The target was a thioesterase domain-containing protein from Emiliania huxleyi.

Target sequence: MPLAGITAVRRLCTAARQYPHTVQLQTRWNDNDAFGHVNNVFYYAFMDDAVNAHLIASGVQQTRFVAESSCRYLAPLQYPQPVEVGMGVTRLGRSSVSYAIGIYSHPANAIAGGPTSGGRELCATGTFVHVYVDGAGRPTPMAECTRAALEAIRMDDGSDA

Starting binder sequence: MSELMRRQLRKFARLEQELRRQGRADKVKEIRLTLRAGEFTVEFDFGDHVESVTLPESALYEH

Co-folded model of the target and the binder:
């Protein structure tokens, strides 16, 4: 059994890792700063939009707030590039959830939501933490329907691929 | 919630624009946002050091 052949196959499988849920978005002119790029802070808005789109589509009504978020920048975004946001749940606590998020740009001539596999570029990775709360703003256990919606997009660490 | 969040983010975006005027914005490796005890903290992580700004929650009502 040639070791090199096995190694090459494993590297290809690891590199093909995908998020269990994706949202197609479009850069906005008003997100650009005076220097011609989407301001790094507005990558957070793409993450927020993607996470909330899943929750709304899943009928989640339970109140939550963003306790933490992070975004590590790898490449710039520019209007009018389409954006693809991949997301999945990496940790589910009693009242908290952590997401892993990848933000990809597509070429400016690509149609948002169209076939995009050949040209996307990973521009950022990030995390998002929600805490679910009661009417007094105190952490509270997730409802079972909320937990089910989050379990549906659970993802493994990429090292287990 | 997205529009309110974008207004909040514009306050933080001005901080990033100032880094860009100083020629330092492309050295930012990571931005972290934390809400704790009614305050928002923004950390700009350059890899070798972190610069942070904390704003009170009341800053949401200045517009």
């Amino acid at each position: 059994m040639p070791l090199a052949g096995i190694t090459a196959v494993r590297r290809l499988c690891t590199a093909a890792r995908q998020y269990p849920h994706t949202v197609q978005l479009q850069t906005r002119w008003n997100d650009n700063d005076a220097f011609g790029h989407v301001n790094n802070v507005f990558y957070y808005a793409f993450m927020d939009d993607a996470v909330n789109a899943h929750l709304i589509a899943s009928g989640v009504q339970q109140t939550r707030f963003v306790a933490e978020s992070s975004c590590r920048y790898l490449a710039p975004l520019q209007y009018p590039q389409p954006v693809e946001v991949g997301m999945g749940v990496t940790r589910l606590g009693r009242s908290s959830v952590s997401y892993a998020i990848g933000i990809y740009s597509h070429p400016a001539n690509a149609i948002a939501g169209g076939p995009t596999s050949g040209g996307r570029e990973l521009c950022a990775t990030g995390t998002f933490v929600h805490v679910y709360v009661d009417g007094a703003g105190r952490p509270t256990p997730m409802a079972e329907c909320t937990r089910a919606a989050l379990e549906a997009i659970r993802m493994d660490d990429g090292s287990d691929a | 919630m997205s529009e309110l969040m974008r207004r909040q983010l514009r306050k933080f975006a001005r901080l990033e624009q100032e880094l860009r005027r100083q020629g330092r914005a492309d050295k930012v490796k990571e931005i972290r946002l934390t809400l704790r005890a009614g305050e928002f903290t923004v950390e700009f992580d350059f890899g070798d050091h972190v610069e942070s700004v904390t704003l009170p929650e009341s800053a949401l009502y200045e517009h």

All structures and effects on binding described here were predicted by computation, not measured by experiment.

## Variant 1: E3D, R32N, T34I

The binder with E3D, R32N and T34I was predicted to bind far more avidly than the starting design. Position 3, in the binder's first helix, lost its salt bridge to target R28, while N32 and I34 in the first strand only grazed the target. Elsewhere, binder R6 moved away from the like-charged target R28, and binder M5 and Q8 engaged target V66. The helix may have seated better, but no single swap could be credited. All three were carried forward.

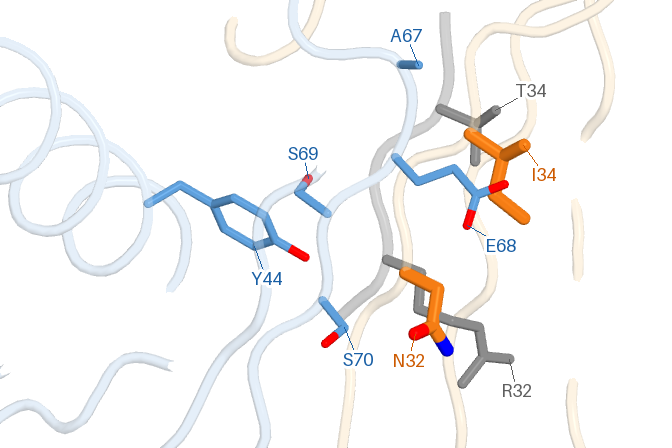
R32N and T34I near target Y44, E68 and S70, with old side chains gray, new ones orange and target residues blue. Here and below, any dashes link polar atoms that lie close in one sampled model; the discussion ignores those that don't recur across predictions.

## Variant 2: I31D

With I31D, modelled binding deteriorated sharply relative to the running best. I31 had rested against target Y73, with its backbone hydrogen-bonded to target Y44 and C71. The variant could not be placed reliably, so in this sequence the carboxylate may have gone without adequate compensation for leaving water. I31 was retained.

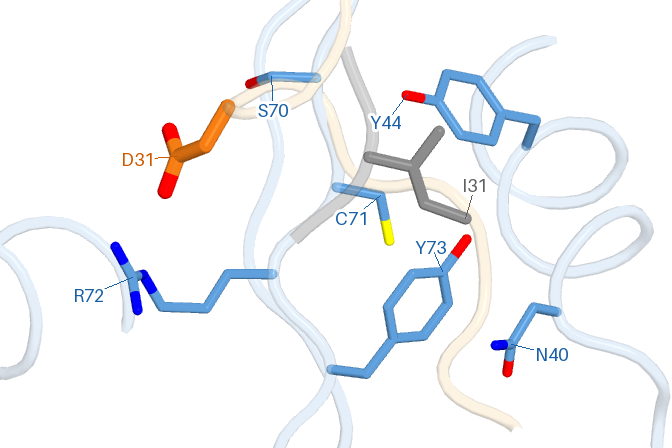
I31D, overlaid on the earlier pose, with target N40, Y44, C71 and Y73.

## Variant 3: L33N

Incorporating L33N was expected to reduce affinity greatly. L33 had lain against target Y44 and paired through its backbone with target S69, whereas the variant had no dependable binding mode. A polar amide was probably a poor substitute for leucine beside the aromatic ring, and the swap was discarded.

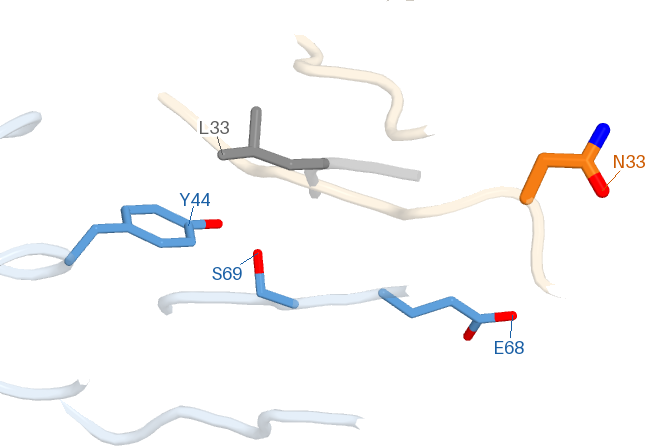
L33N, overlaid on the earlier pose, with target Y44, E68 and S69.

## Variant 4: E16Y

The computed affinity conferred by E16Y trailed far behind that of the running best. Like the glutamate, this helix tyrosine hydrogen-bonded to target N40, and it also reached target V41. However, binder Q8 lost its hydrogen bond to the target V66 backbone. The bulky ring may have shifted the helix, although the contacts hardly explained so large a decline. E16 stayed.

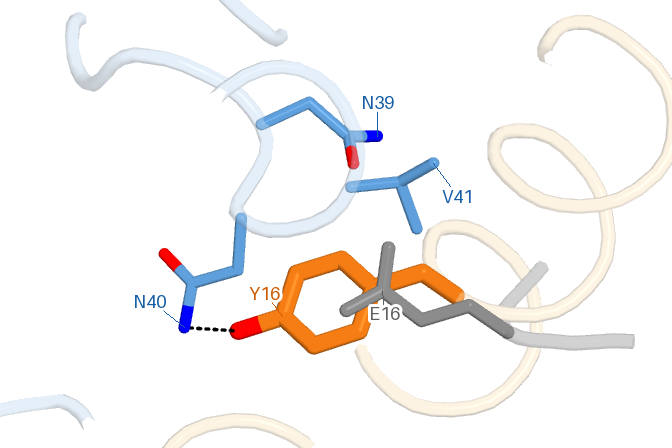
E16Y beside target N39, N40 and V41.

## Variant 5: M1D, L9F, A25L

Under the M1D, L9F and A25L variant, interaction with the target was predicted to be strongly disfavoured. No reliable pose emerged. Of the replaced residues, only L9 had made steady contact, with target V41 and Y44. Crowding there was plausible, but the two loop swaps could not be excluded as causes. None was kept.

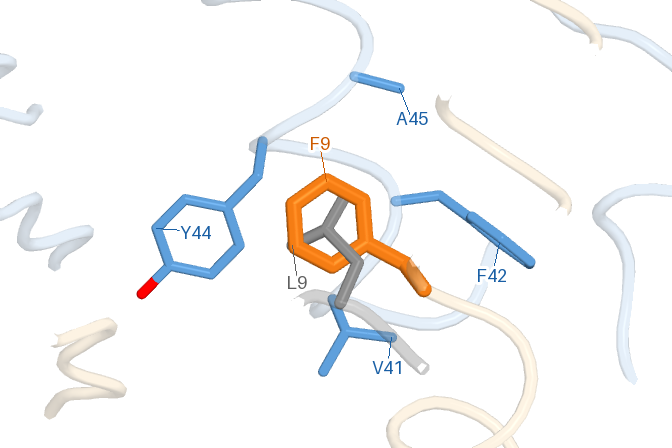
L9F with target V41, F42, Y44 and A45.

## Variant 6: M1V, E30N, L35I

When M1V, E30N and L35I were introduced into the running best, predicted binding declined steeply. M1 had lacked a steady partner, but E30 had formed a salt bridge with target R72, and L35 had touched target F65 while pairing with the A67 backbone. The model could not settle on a complex. Lost charge pairing or altered branching at position 35 may have contributed, and the set was dropped.

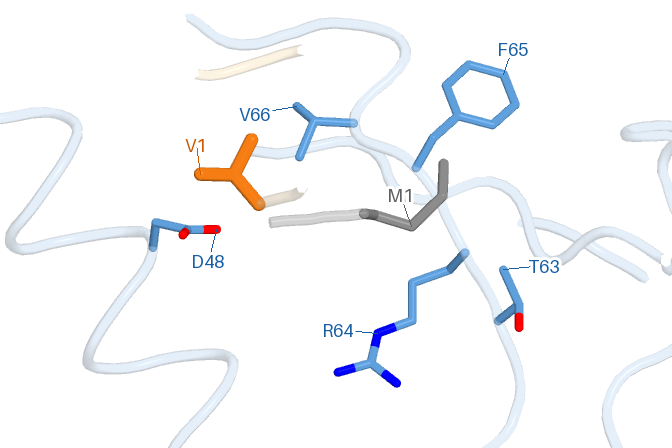
M1V, overlaid on the earlier pose, near target D48, F65 and V66.

## Variant 7: L9F

The binder with L9F alone was expected to bind less avidly than the running best. The ring kept contact with target Y44 but exchanged V41 for A45. Meanwhile, binder M5 lost target Y44, and binder F12 and E16 lost interactions with target N40. Despite new contacts at binder R20 and R36, the larger residue appeared to unsettle the helix. L9 was retained.

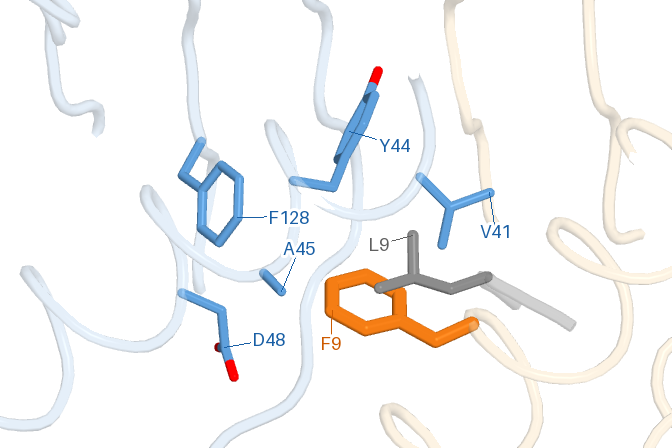
L9F among target V41, Y44 and A45.

## Variant 8: F12I, R20Q, N32R

With F12I, R20Q and N32R, modelled binding persisted essentially unchanged. F12 had covered target N40, V41 and Y44, whereas the smaller I12 reached only V41. Q20 gave up the salt bridge to target D33, and R32 lay against target S70. Either these contacts mattered little or their effects offset one another. The running best stood.

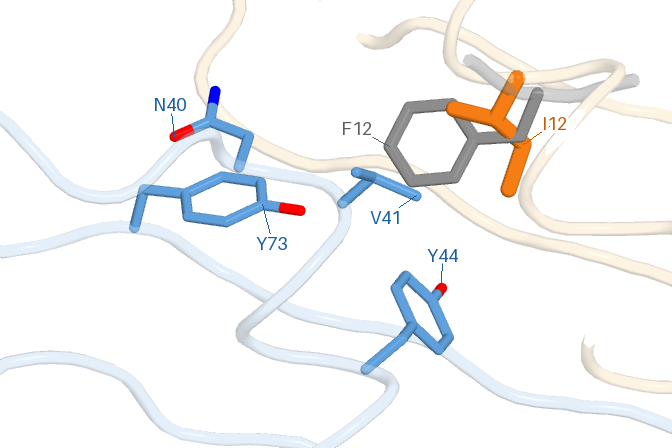
F12I with target N40, V41, Y44 and Y73.

## Variant 9: E30D, L33M, L35Q

Incorporating E30D, L33M and L35Q was predicted to reduce affinity severely, and the binding mode became uncertain. The swaps shortened the acid facing target R72, put a more flexible chain beside target Y44 and placed a polar amide beside target F65. Any of these could have loosened the strand, and none was adopted.

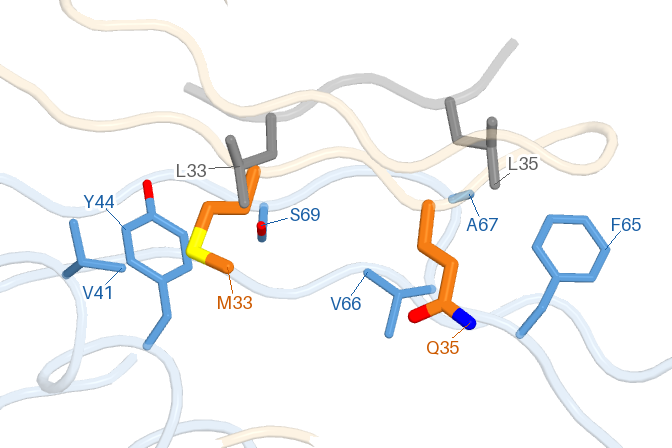
L33M and L35Q with target Y44, F65, A67 and S69.

## Variant 10: M5F

The computed affinity conferred by M5F exceeded that of the running best. Phenylalanine preserved the methionine's contacts with target Y44, V66 and F128 and extended to D48. A broad, rigid ring probably filled this largely hydrophobic site more fully than a flexible chain. M5F was carried forward.

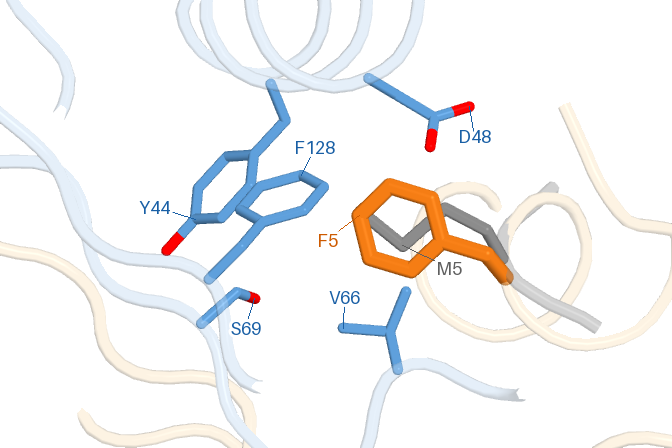
M5F among target Y44, D48, V66 and F128.

## Variant 11: I31D

Under I31D, now alongside F5, interaction with the target was predicted to be strongly disfavoured. The isoleucine had nestled against target Y44 and Y73, while the aspartate variant again lacked a trustworthy pose. Improved helix packing apparently did not make this charge acceptable, and I31 stayed.

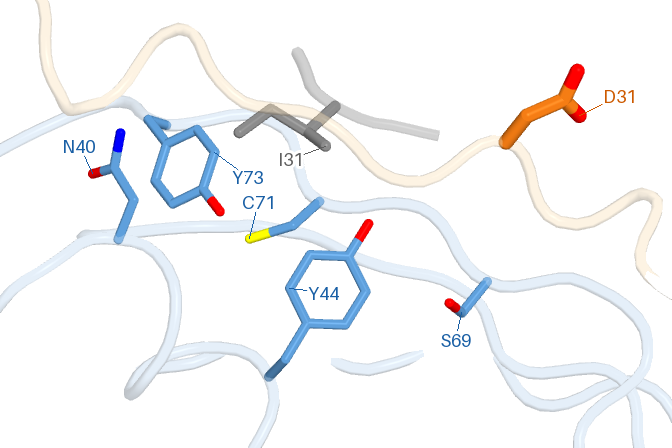
I31D, overlaid on the earlier pose, with target N40, Y44, S69 and Y73.

## Variant 12: F5I

When F5I was introduced, predicted binding declined sharply. Isoleucine still touched target D48 and V66 but lost both aromatic partners, Y44 and F128. Binder M1 also parted from target A45 and D48. Since methionine and phenylalanine had both reached the rings, the site appeared to need length as well as hydrophobicity. F5 was retained.

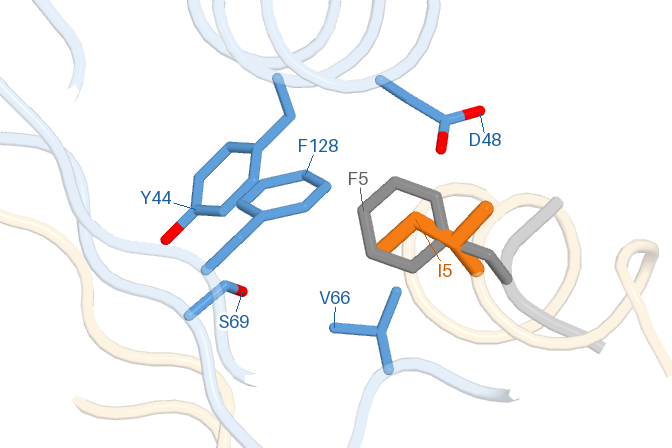
F5I with target Y44, D48, V66 and F128.

## Variant 13: Q8R, L9R, E30A

The binder with Q8R, L9R and E30A was expected to bind far less avidly than the running best, and its position was poorly defined. The swaps replaced the glutamine bonded to the target V66 backbone, brought charge to the hydrophobic patch at target V41 and Y44, and removed the acid paired with target R72. Their effects could not be separated, and all were discarded.

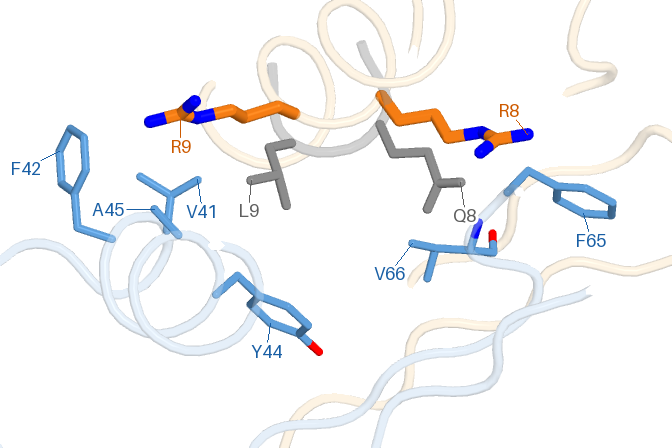
Q8R and L9R, overlaid on the earlier pose, near target V41, Y44 and V66.

## Variant 14: E16L, I31D, N32R

With E16L, I31D and N32R, modelled binding improved on the running best. D31 kept the backbone pairing with target C71 and added hydrogen bonds to target N40, Y44 and Y73. R32 formed a salt bridge with target E68, and L16 touched target N40 without the glutamate's hydrogen bond.

I31D alone had twice been strongly unfavourable, so its effect depended on context. Because E16 had also engaged target N40, its removal may have freed that partner and avoided placing two acids close together. R32 may also have steadied the strand, but neither explanation was tested in isolation. All three swaps were carried forward.

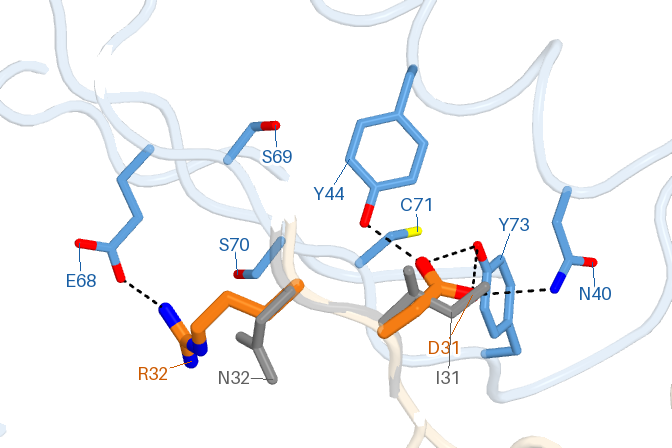
I31D and N32R with target N40, Y44, E68, S70 and Y73.

## Variant 15: L33I

Incorporating L33I was not expected to alter affinity appreciably. Isoleucine reproduced leucine's contact with target Y44 and its backbone pairing with target S69, suggesting that either branched hydrophobic residue suited the site. L33 remained in the running best.

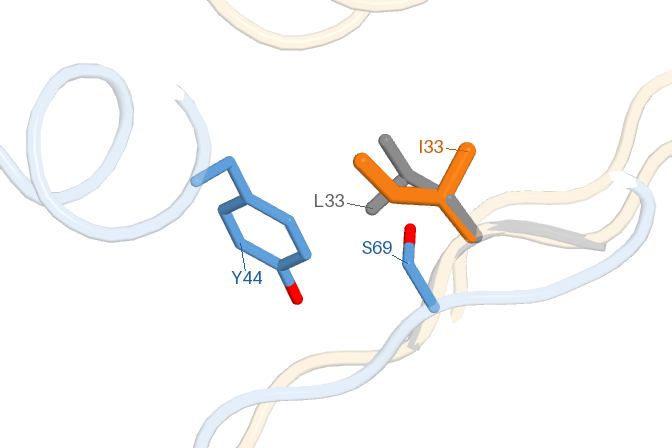
L33I beside target Y44 and S69.

## Variant 16: F5V, L9Q, D31Y

The computed affinity conferred by F5V, L9Q and D31Y fell far below that of the running best. V5 reached only target V66, and Q9 traded contact with target V41 for a hydrogen bond to target D48. Y31 spread along the target strand but lost the hydrogen bonds to N40, Y44 and Y73. The shortening at position 5 echoed F5I, although each swap could have contributed. None was kept.

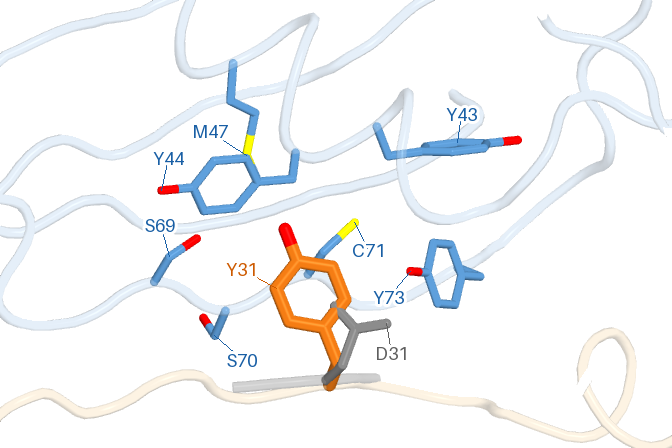
D31Y, with the old binder overlaid on the new pose, near target Y44, S69, C71 and Y73.

## Variant 17: D31I, L33A, I34R

Under the D31I, L33A and I34R variant, interaction with the target was predicted to be strongly disfavoured, with no credible pose. The swaps removed the carboxylate at position 31, truncated the side chain against target Y44 and replaced the isoleucine beside target E68. I31 had been tolerated earlier, making L33A a plausible but unproven cause. The set was discarded.

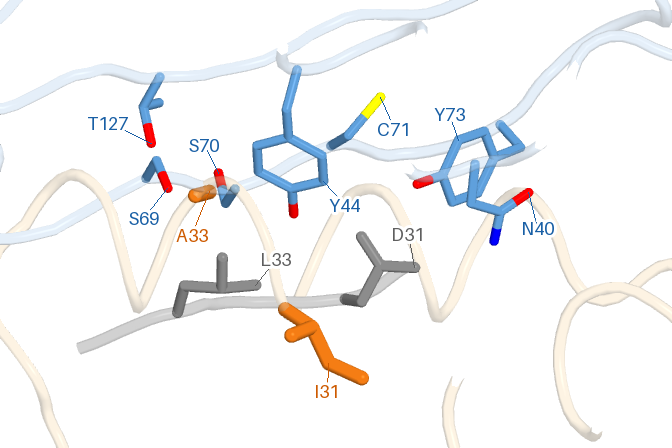
D31I and L33A, overlaid on the earlier pose, with target N40, Y44, S69 and Y73.

## Final design and target preferences

The best design was variant 14, which had a confidently modelled interface and was predicted to bind far better than the start. It carried E3D, M5F, E16L, I31D and T34I, with the original R32 restored.

Final binder sequence: MSDLFRRQLRKFARLLQELRRQGRADKVKEDRLILRAGEFTVEFDFGDHVESVTLPESALYEH

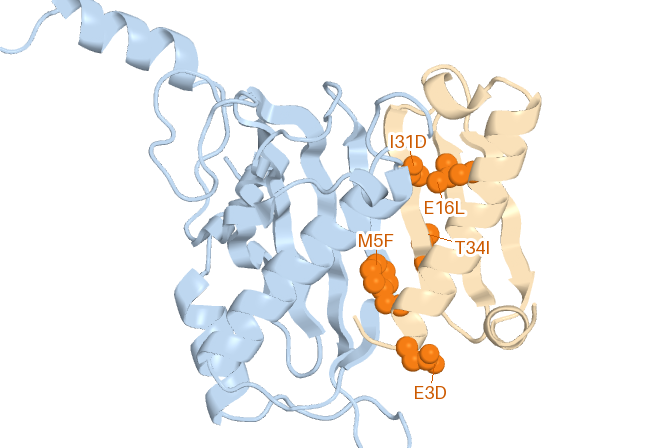
The final complex, with the target pale blue, the binder pale orange and side chains differing from the start as orange spheres.

The predictions favoured a binder strand, residues 29 to 35, paired by its backbone with target A67, S69, C71 and Y73, together with a helix covering the surface around target Y44. In the helix, they favoured phenylalanine at position 5, reaching target Y44 and F128, and leucine at position 9. In the strand, leucine or isoleucine suited position 33. The best design also placed E30 and R32 opposite target R72 and E68, L35 against target F65 and Q8 at the target V66 backbone, although these roles were not tested singly.

Aspartate at binder position 31, hydrogen-bonded to target N40, Y44 and Y73, was favoured only in company with L16 and R32; otherwise isoleucine was preferred. The predictions argued against that aspartate as a lone swap, short branched residues at position 5, phenylalanine at 9, tyrosine at 16 and asparagine at 33.